# Nanobody replacements against a Polaribacter plasmid stabilization protein

Target sequence: MRIVWNQNALDSLDKNINHLKKNWSTDVLVNFLDIVDEKVELLKTYPEMGIICEFKPIFRQLVITKHITLFYEVETDEIYLHLFWLNFSDSLELQMLLS

Starting nanobody: QVQLQESGGGLVQPGGSLRLSCAASGSISSFYRMGWYRQPPGKQREWVATILREESKLYADSVKGRFAISRDNAKNTVYLQMNDLKPEDTAVYYCNAGLFRPGSWGQGTQVTVSS

The site on the plasmid stabilization protein is mostly helical, with Trp5 contributed by a strand. Its nonpolar residues include Leu10, Leu13, Ile17, Leu29, Val30, Leu33 and Val36. Alongside them lie the acids Asp11, Asp14, Asp34, Asp37, Glu38 and Glu41, and the basic Lys21. Numbering is sequential along each chain and follows no antibody scheme.

At the start, the binder's Tyr32 lies against target Leu10, Leu13 and Ile17 and hydrogen-bonds to Asp14, while binder Arg33 forms salt bridges with target Asp34 and Asp37. CDR2 and the framework also meet the site. Each trial modifies the incumbent, the best design so far, and is compared with it. All structures and binding effects described here come from computation, not experiment.

## Trial 1: G98R

G98R, in CDR3, is predicted to leave binding about the same. The glycine only grazes target Asp37, whereas the arginine forms a salt bridge with it. Binder Arg33 already pairs with that acid, so another positive charge may add little. The incumbent stays.

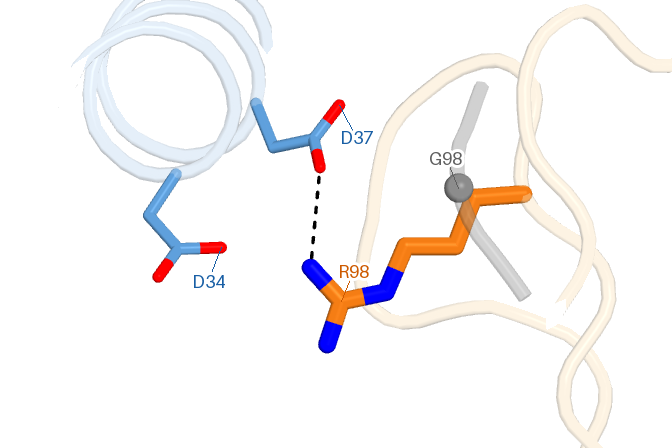
G98R beside target Asp34 and Asp37, with the old side chain gray, the new one orange and target residues blue. Here and below, any dashes link polar atoms that lie close in one sampled model; the text goes by what most predictions agree on, which may be fewer bonds.

## Trial 2: R53M

Predicted binding hardly changes with R53M, in CDR2, and the replacement is dropped. In this pose the arginine only skims target Leu10 and Asp14, and methionine makes no persistent contact, so there appears to be little to lose.

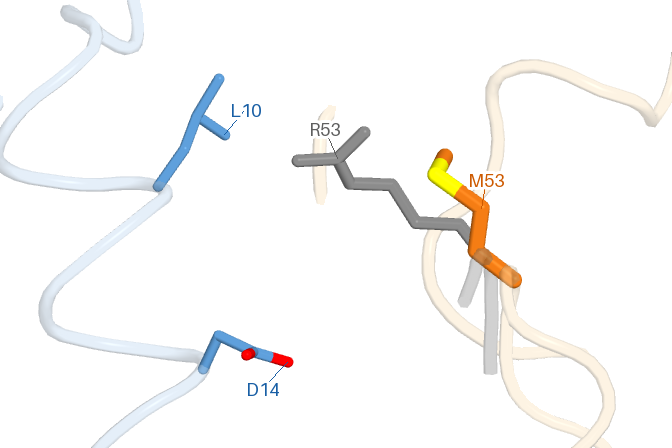
R53M with target Leu10 and Asp14.

## Trial 3: R101L

R101L, in CDR3, is predicted to improve binding and gives a new incumbent. Leucine rests against target Glu41, which the arginine only brushed. Binder Tyr32 also shifts, giving up its Ile17 contact and a hydrogen bond to Asp14 on the target. It now lies against target Trp5 and Leu33 and hydrogen-bonds to the Leu33 backbone. This reseating may matter more than the leucine's own contact.

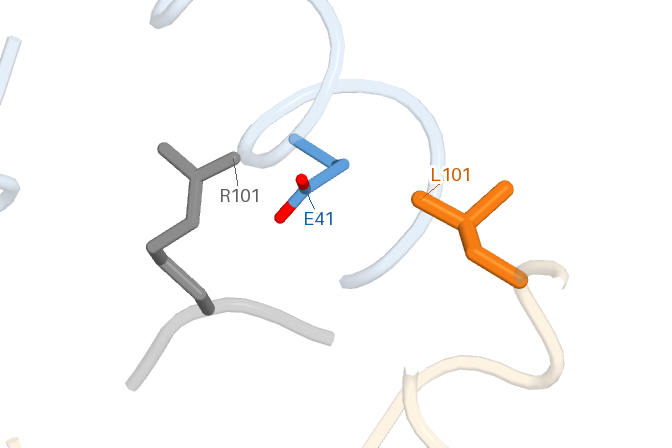
R101L near target Glu41, with the old binder laid onto the new pose.

## Trial 4: S56T+G98S+L99Q

Together, S56T in CDR2 and G98S and L99Q in CDR3 are predicted to improve binding, and all three are carried forward. Binder Thr56 keeps the serine's hydrogen bond to target Lys21, and Ser98 remains marginal to target Asp37. Binder Gln99 meets target Trp5, whereas the leucine lay against Asp37 and Glu38 and made a backbone hydrogen bond to Asp37.

Elsewhere, binder Leu52 gains contact with target Ile17 and Leu33, and binder Glu54 with target Asp14. The gain cannot be assigned to any one replacement.

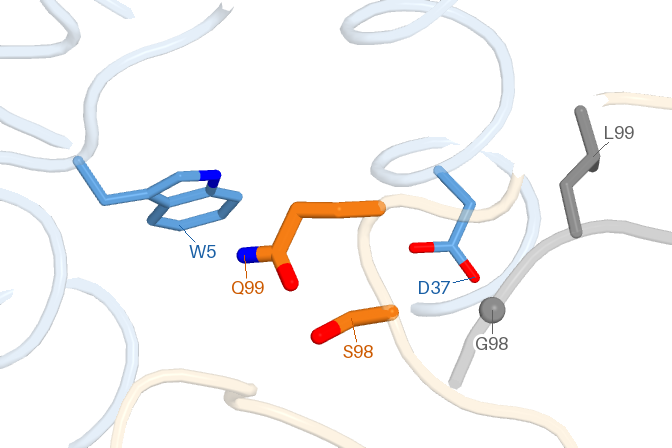
L99Q and G98S with target Trp5 and Asp37, the old binder laid onto the new pose.

## Trial 5: L58Q

L58Q, in CDR2, is predicted to impair binding severely and is rejected. The leucine sits against target Thr26 and Leu29, but glutamine makes only glancing contact there. Framework Trp47 also loses its hold on target Thr26 and Val30. A polar amide probably suits this largely nonpolar patch poorly, loosening the binder's neighboring contacts too.

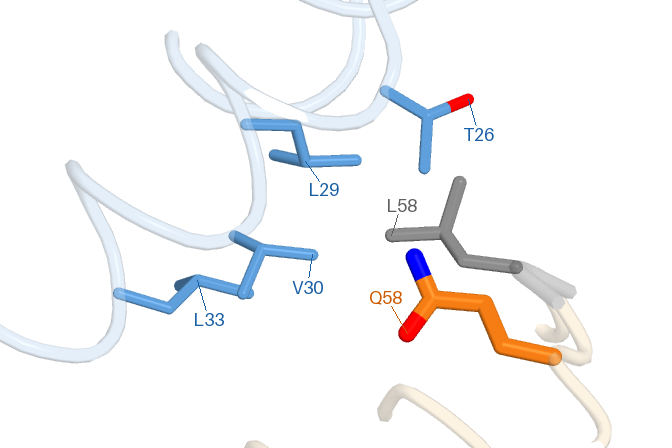
L58Q with target Thr26, Leu29, Val30 and Leu33.

## Trial 6: Y32L

In CDR1, Y32L is predicted to impair binding, so the incumbent keeps its tyrosine. That residue spans target Trp5, Leu13, Leu33 and Val36 and hydrogen-bonds to Asp37 and the Leu33 backbone. Leucine retains only the Trp5 and Leu13 contacts, and binder Glu54 loses its salt bridge to target Lys21. Hydrophobicity alone seems insufficient without the ring's reach and its hydroxyl.

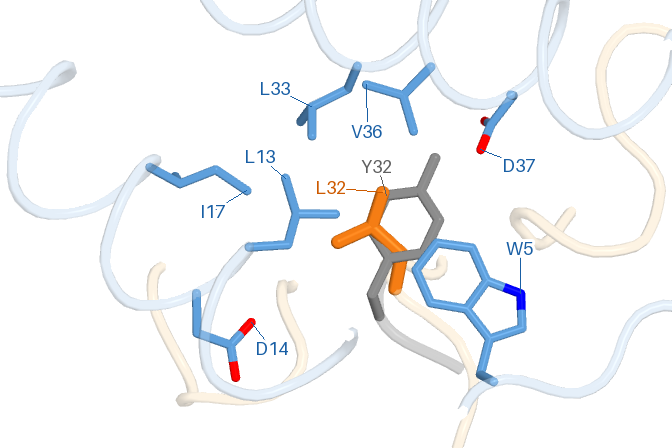
Y32L among target Trp5, Leu13, Asp14, Ile17, Leu33, Val36 and Asp37.

## Trial 7: R33M+E54R+P102R

Combining R33M, E54R and P102R, one in each CDR, is predicted to impair binding sharply, and the set is discarded. No reliable complex emerges, so the new contacts are unknown. In the incumbent, binder Arg33 pairs with target Asp34 and Asp37, binder Glu54 pairs with target Lys21, and binder Pro102 just reaches target Glu41. Disrupted charge pairing is a plausible cause, but the replacements cannot be separated here.

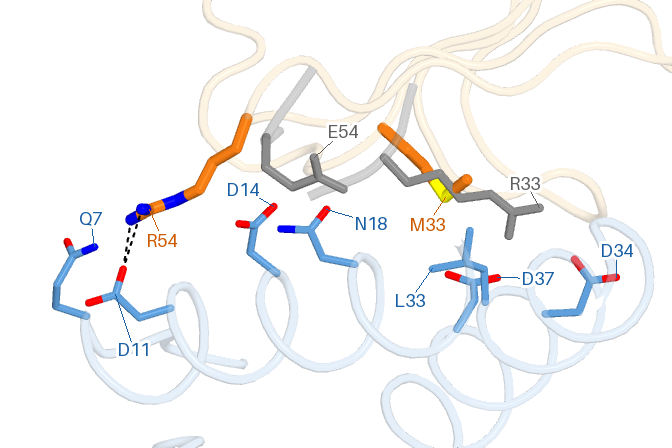
E54R and R33M with target Gln7, Asp11, Asp14, Asn18, Leu33, Asp34 and Asp37.

## Trial 8: R53K

Although it preserves charge, R53K is predicted to impair binding greatly and is rejected. Binder Arg53 now lies against target Leu10 and forms salt bridges with Asp11 and Asp14, while the lysine variant has no dependable placement. Arginine's broad guanidinium group may span these acids better than lysine's amine. Methionine was tolerated in trial 2, before those bridges formed, so any preference for arginine seems to depend on the pose.

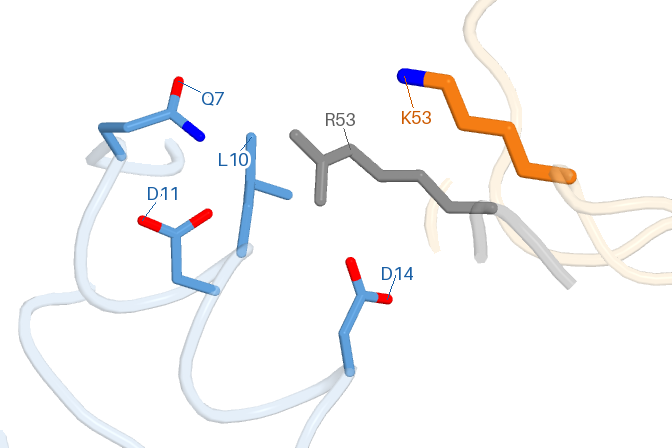
R53K with target Gln7, Leu10, Asp11 and Asp14.

## Trial 9: E54A

E54A, in CDR2, is predicted to be roughly neutral for binding and is not adopted. The glutamate lies against target Asp14 and Asn18 and pairs with Lys21. With alanine that pairing disappears, as do binder Arg53's salt bridges and binder Thr56's hydrogen bond. Instead, the backbone of binder residues 54 to 56 hydrogen-bonds to target Asp14. This alternative arrangement appears to compensate.

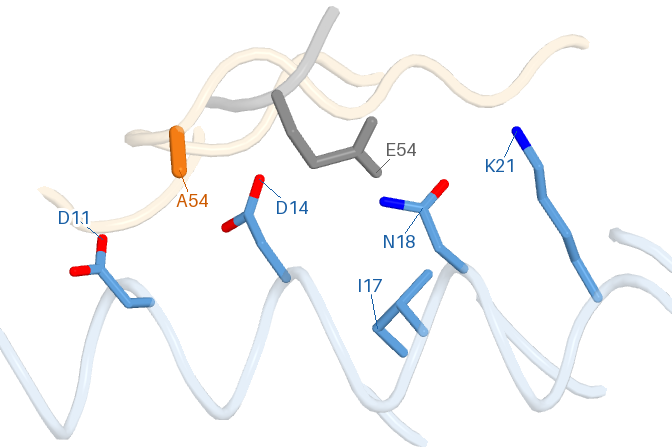
E54A with target Asp11, Asp14, Ile17, Asn18 and Lys21.

## Trial 10: L101R

Restoring the original arginine with L101R has little predicted effect on binding, and the incumbent keeps Leu101. The leucine now only brushes target Glu41, and arginine is similarly peripheral to Glu41 and Lys44. The advantage in trial 3 therefore seems specific to that earlier background.

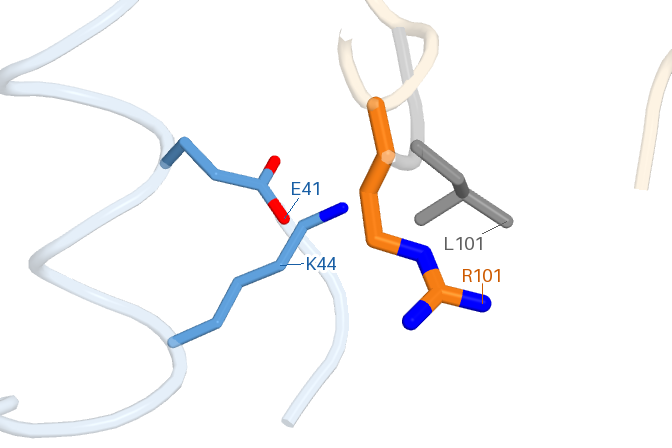
L101R near target Glu41 and Lys44.

## Trial 11: F100K

With F100K, in CDR3, predicted binding is essentially unchanged, and the incumbent stands. Phenylalanine sits at the fringe of target Glu41 and Lys44, and lysine finds no lasting partner. Binder Leu52 loses contact with target Leu33, at no evident cost.

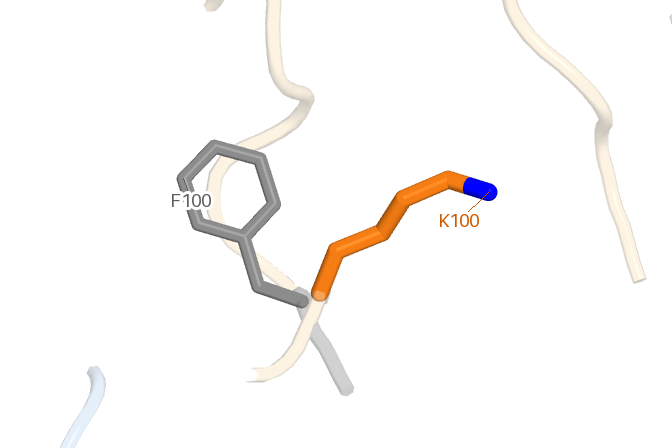
F100K, with no target residue close enough to be drawn.

## Trial 12: Y32R

Y32R is predicted to impair binding heavily and is rejected. The variant cannot be placed on the target with confidence. Arginine would bring a charge into the tyrosine's nonpolar seat among target Trp5, Leu13, Leu33 and Val36. That may explain why it fares worse than leucine, despite the nearby target Asp37.

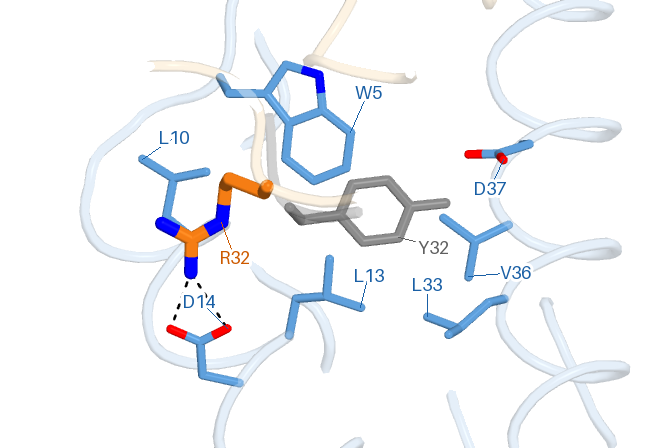
Y32R among target Trp5, Leu10, Leu13, Asp14, Leu33, Val36 and Asp37.

## Trial 13: R33Q

A large loss of binding is predicted for R33Q, in CDR1, which is not kept. The arginine lies along target Leu33 and pairs with Asp34 and Asp37, while the glutamine variant yields no credible complex. A neutral amide can hydrogen-bond but cannot form salt bridges, which suggests that polarity alone is inadequate.

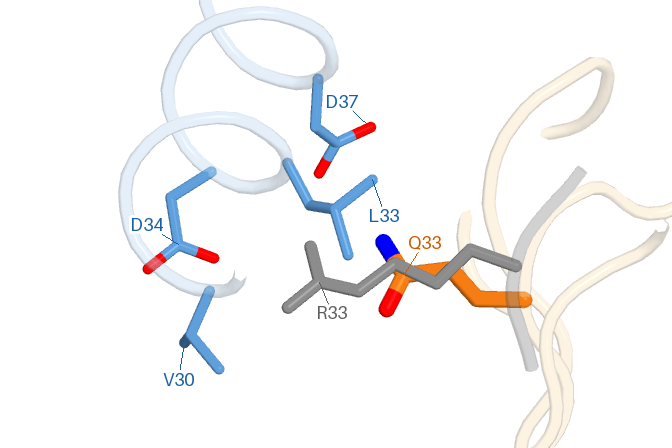
R33Q with target Val30, Leu33, Asp34 and Asp37.

## Trial 14: R33L

R33L is also predicted to impair binding severely, leaving the pose unresolved and the incumbent in place. Leucine might in principle keep the arginine's contact with target Leu33, but it offers nothing to Asp34 or Asp37. Taken with the glutamine result, this points to the loss of arginine's charge and reach.

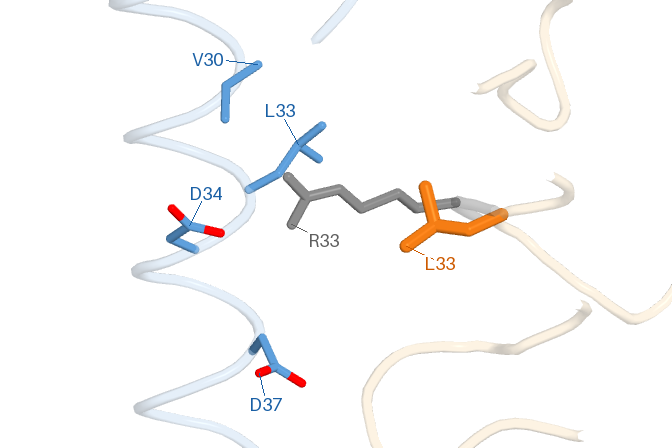
R33L with target Val30, Leu33, Asp34 and Asp37.

## Trial 15: R33Y+R53Y+L58K

R33Y, R53Y and L58K are jointly predicted to impair binding greatly and are discarded. No trustworthy pose is obtained. The tyrosines remove the binder's positive charges opposite target Asp34 and Asp37 and opposite Asp11 and Asp14, while lysine replaces the leucine beside target Thr26 and Leu29. Each position has proved sensitive alone, so no single cause can be named.

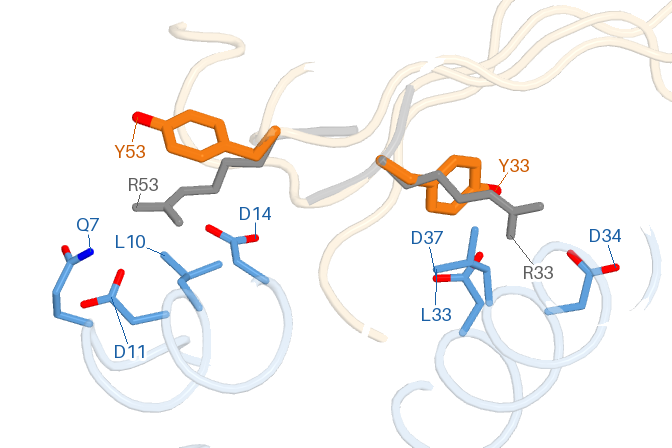
R33Y and R53Y with target Gln7, Leu10, Asp11, Asp14, Leu33, Asp34 and Asp37, the variant laid onto the earlier design's pose.

## Trial 16: T56Y

T56Y is predicted to impair binding, so threonine stays. Its hydrogen bond to target Lys21 gives way to the tyrosine's faint contact with Asn18 and Lys21. Binder Tyr32 also trades its hydrogen bonds to target Leu33 and Asp37 for one to Asp14. The bulky ring may misplace the hydroxyl and shift the binder, whereas serine and threonine both reach the lysine.

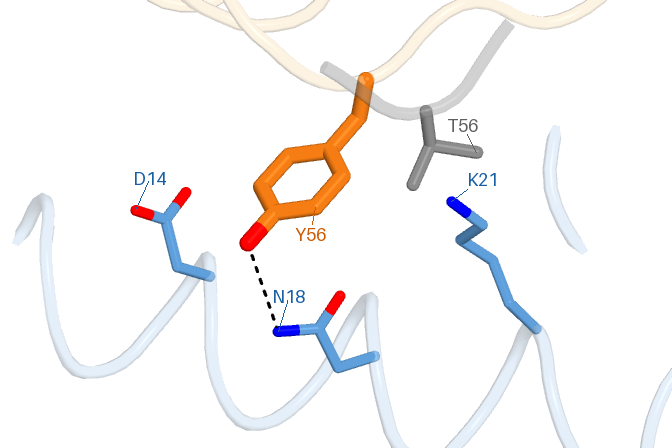
T56Y with target Asp14, Asn18 and Lys21.

## Trial 17: F100G

F100G is predicted to improve binding and gives a new incumbent. The phenylalanine was marginal to target Glu41 and Lys44, and glycine has no sustained contact. Binder Leu101 settles against target Glu41, while binder Tyr32 loses its nonpolar contact with target Leu33. These changes do not clearly explain the gain. Since lysine here was neutral, glycine's small size or flexibility may help CDR3 settle.

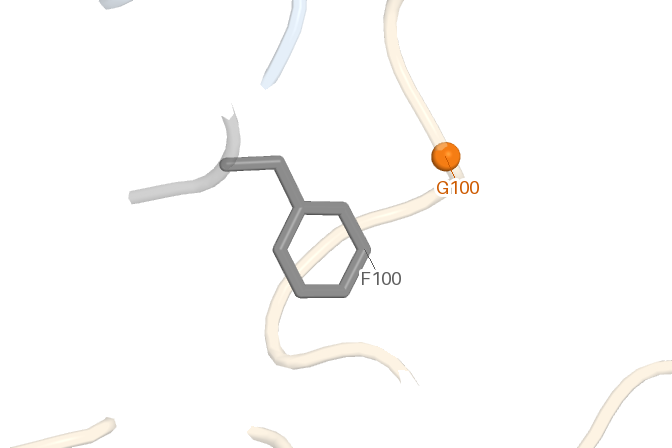
F100G, with the old binder laid onto the new pose and no target residue close enough to be drawn.

## Trial 18: Y32T+R53K+L58E

Y32T, R53K and L58E together are predicted to impair binding drastically, and the incumbent is retained. The complex is too uncertain to assign contacts. Threonine removes the ring beside target Trp5 and Leu13, lysine replaces the arginine paired with target Asp11 and Asp14, and glutamate puts a charge where leucine met target Thr26 and Leu29. R53K alone was highly unfavorable in an earlier incumbent, but the individual shares here are unknown.

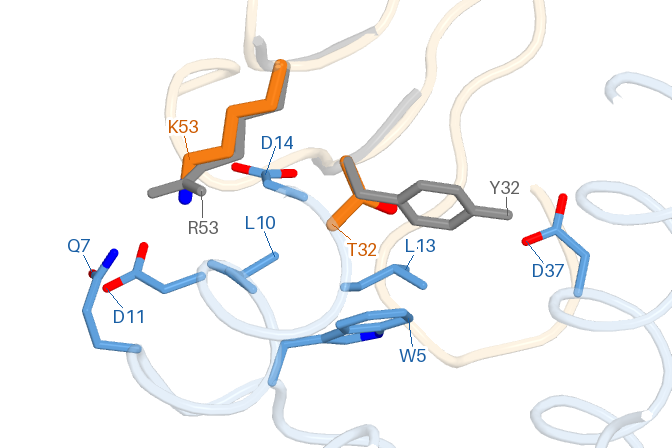
Y32T and R53K with target Trp5, Gln7, Leu10, Asp11, Leu13, Asp14 and Asp37, the variant laid onto the earlier design's pose.

## Final design

The best design overall comes from trial 17 and carries S56T+G98S+L99Q+F100G+R101L. It is predicted to bind far better than the starting nanobody, with a confidently modelled interface. In CDR3, Ser98 now rests against target Asp37, Gln99 meets target Asp34 and makes a backbone hydrogen bond to Asp37, and Leu101 contacts target Glu41.

Final nanobody: QVQLQESGGGLVQPGGSLRLSCAASGSISSFYRMGWYRQPPGKQREWVATILREETKLYADSVKGRFAISRDNAKNTVYLQMNDLKPEDTAVYYCNASQGLPGSWGQGTQVTVSS

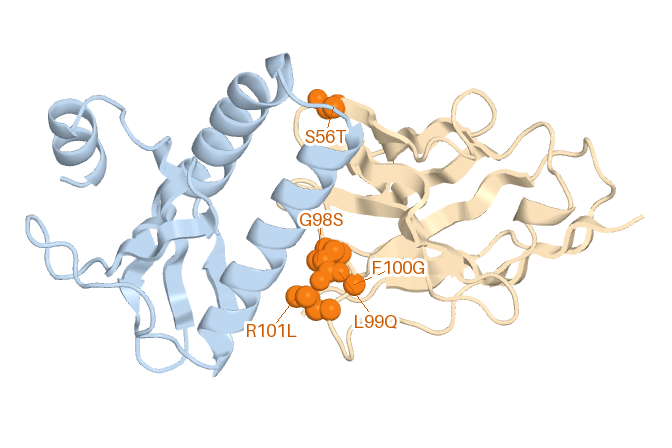
The whole final complex, with the target pale blue, the binder pale orange and side chains that differ from the start as orange spheres.

## What the target wants from a binder

The predictions favor an interface carried by binder positions 32, 33, 53 and 58. Tyrosine at 32 combines a ring against target Trp5 and Leu13 with hydrogen bonds to Asp37 and the Leu33 backbone. Arginine at 33 pairs with target Asp34 and Asp37. Arginine at 53 pairs with target Asp11 and Asp14 in the final pose, although other poses manage without those bridges. Leucine at 58 covers target Thr26 and Leu29, with binder Trp47 and Leu52 extending the nonpolar contact.

Around this core, the predictions favor a small hydroxyl side chain at binder position 56, facing target Lys21, and glycine at 100. Position 54 tolerates alanine, and added positive charge in CDR3 brings no clear predicted benefit despite the nearby acids. The changes to avoid are a smaller or charged residue at 32, a neutral one at 33, lysine at 53, a polar side chain at 58 and a bulky ring at 56.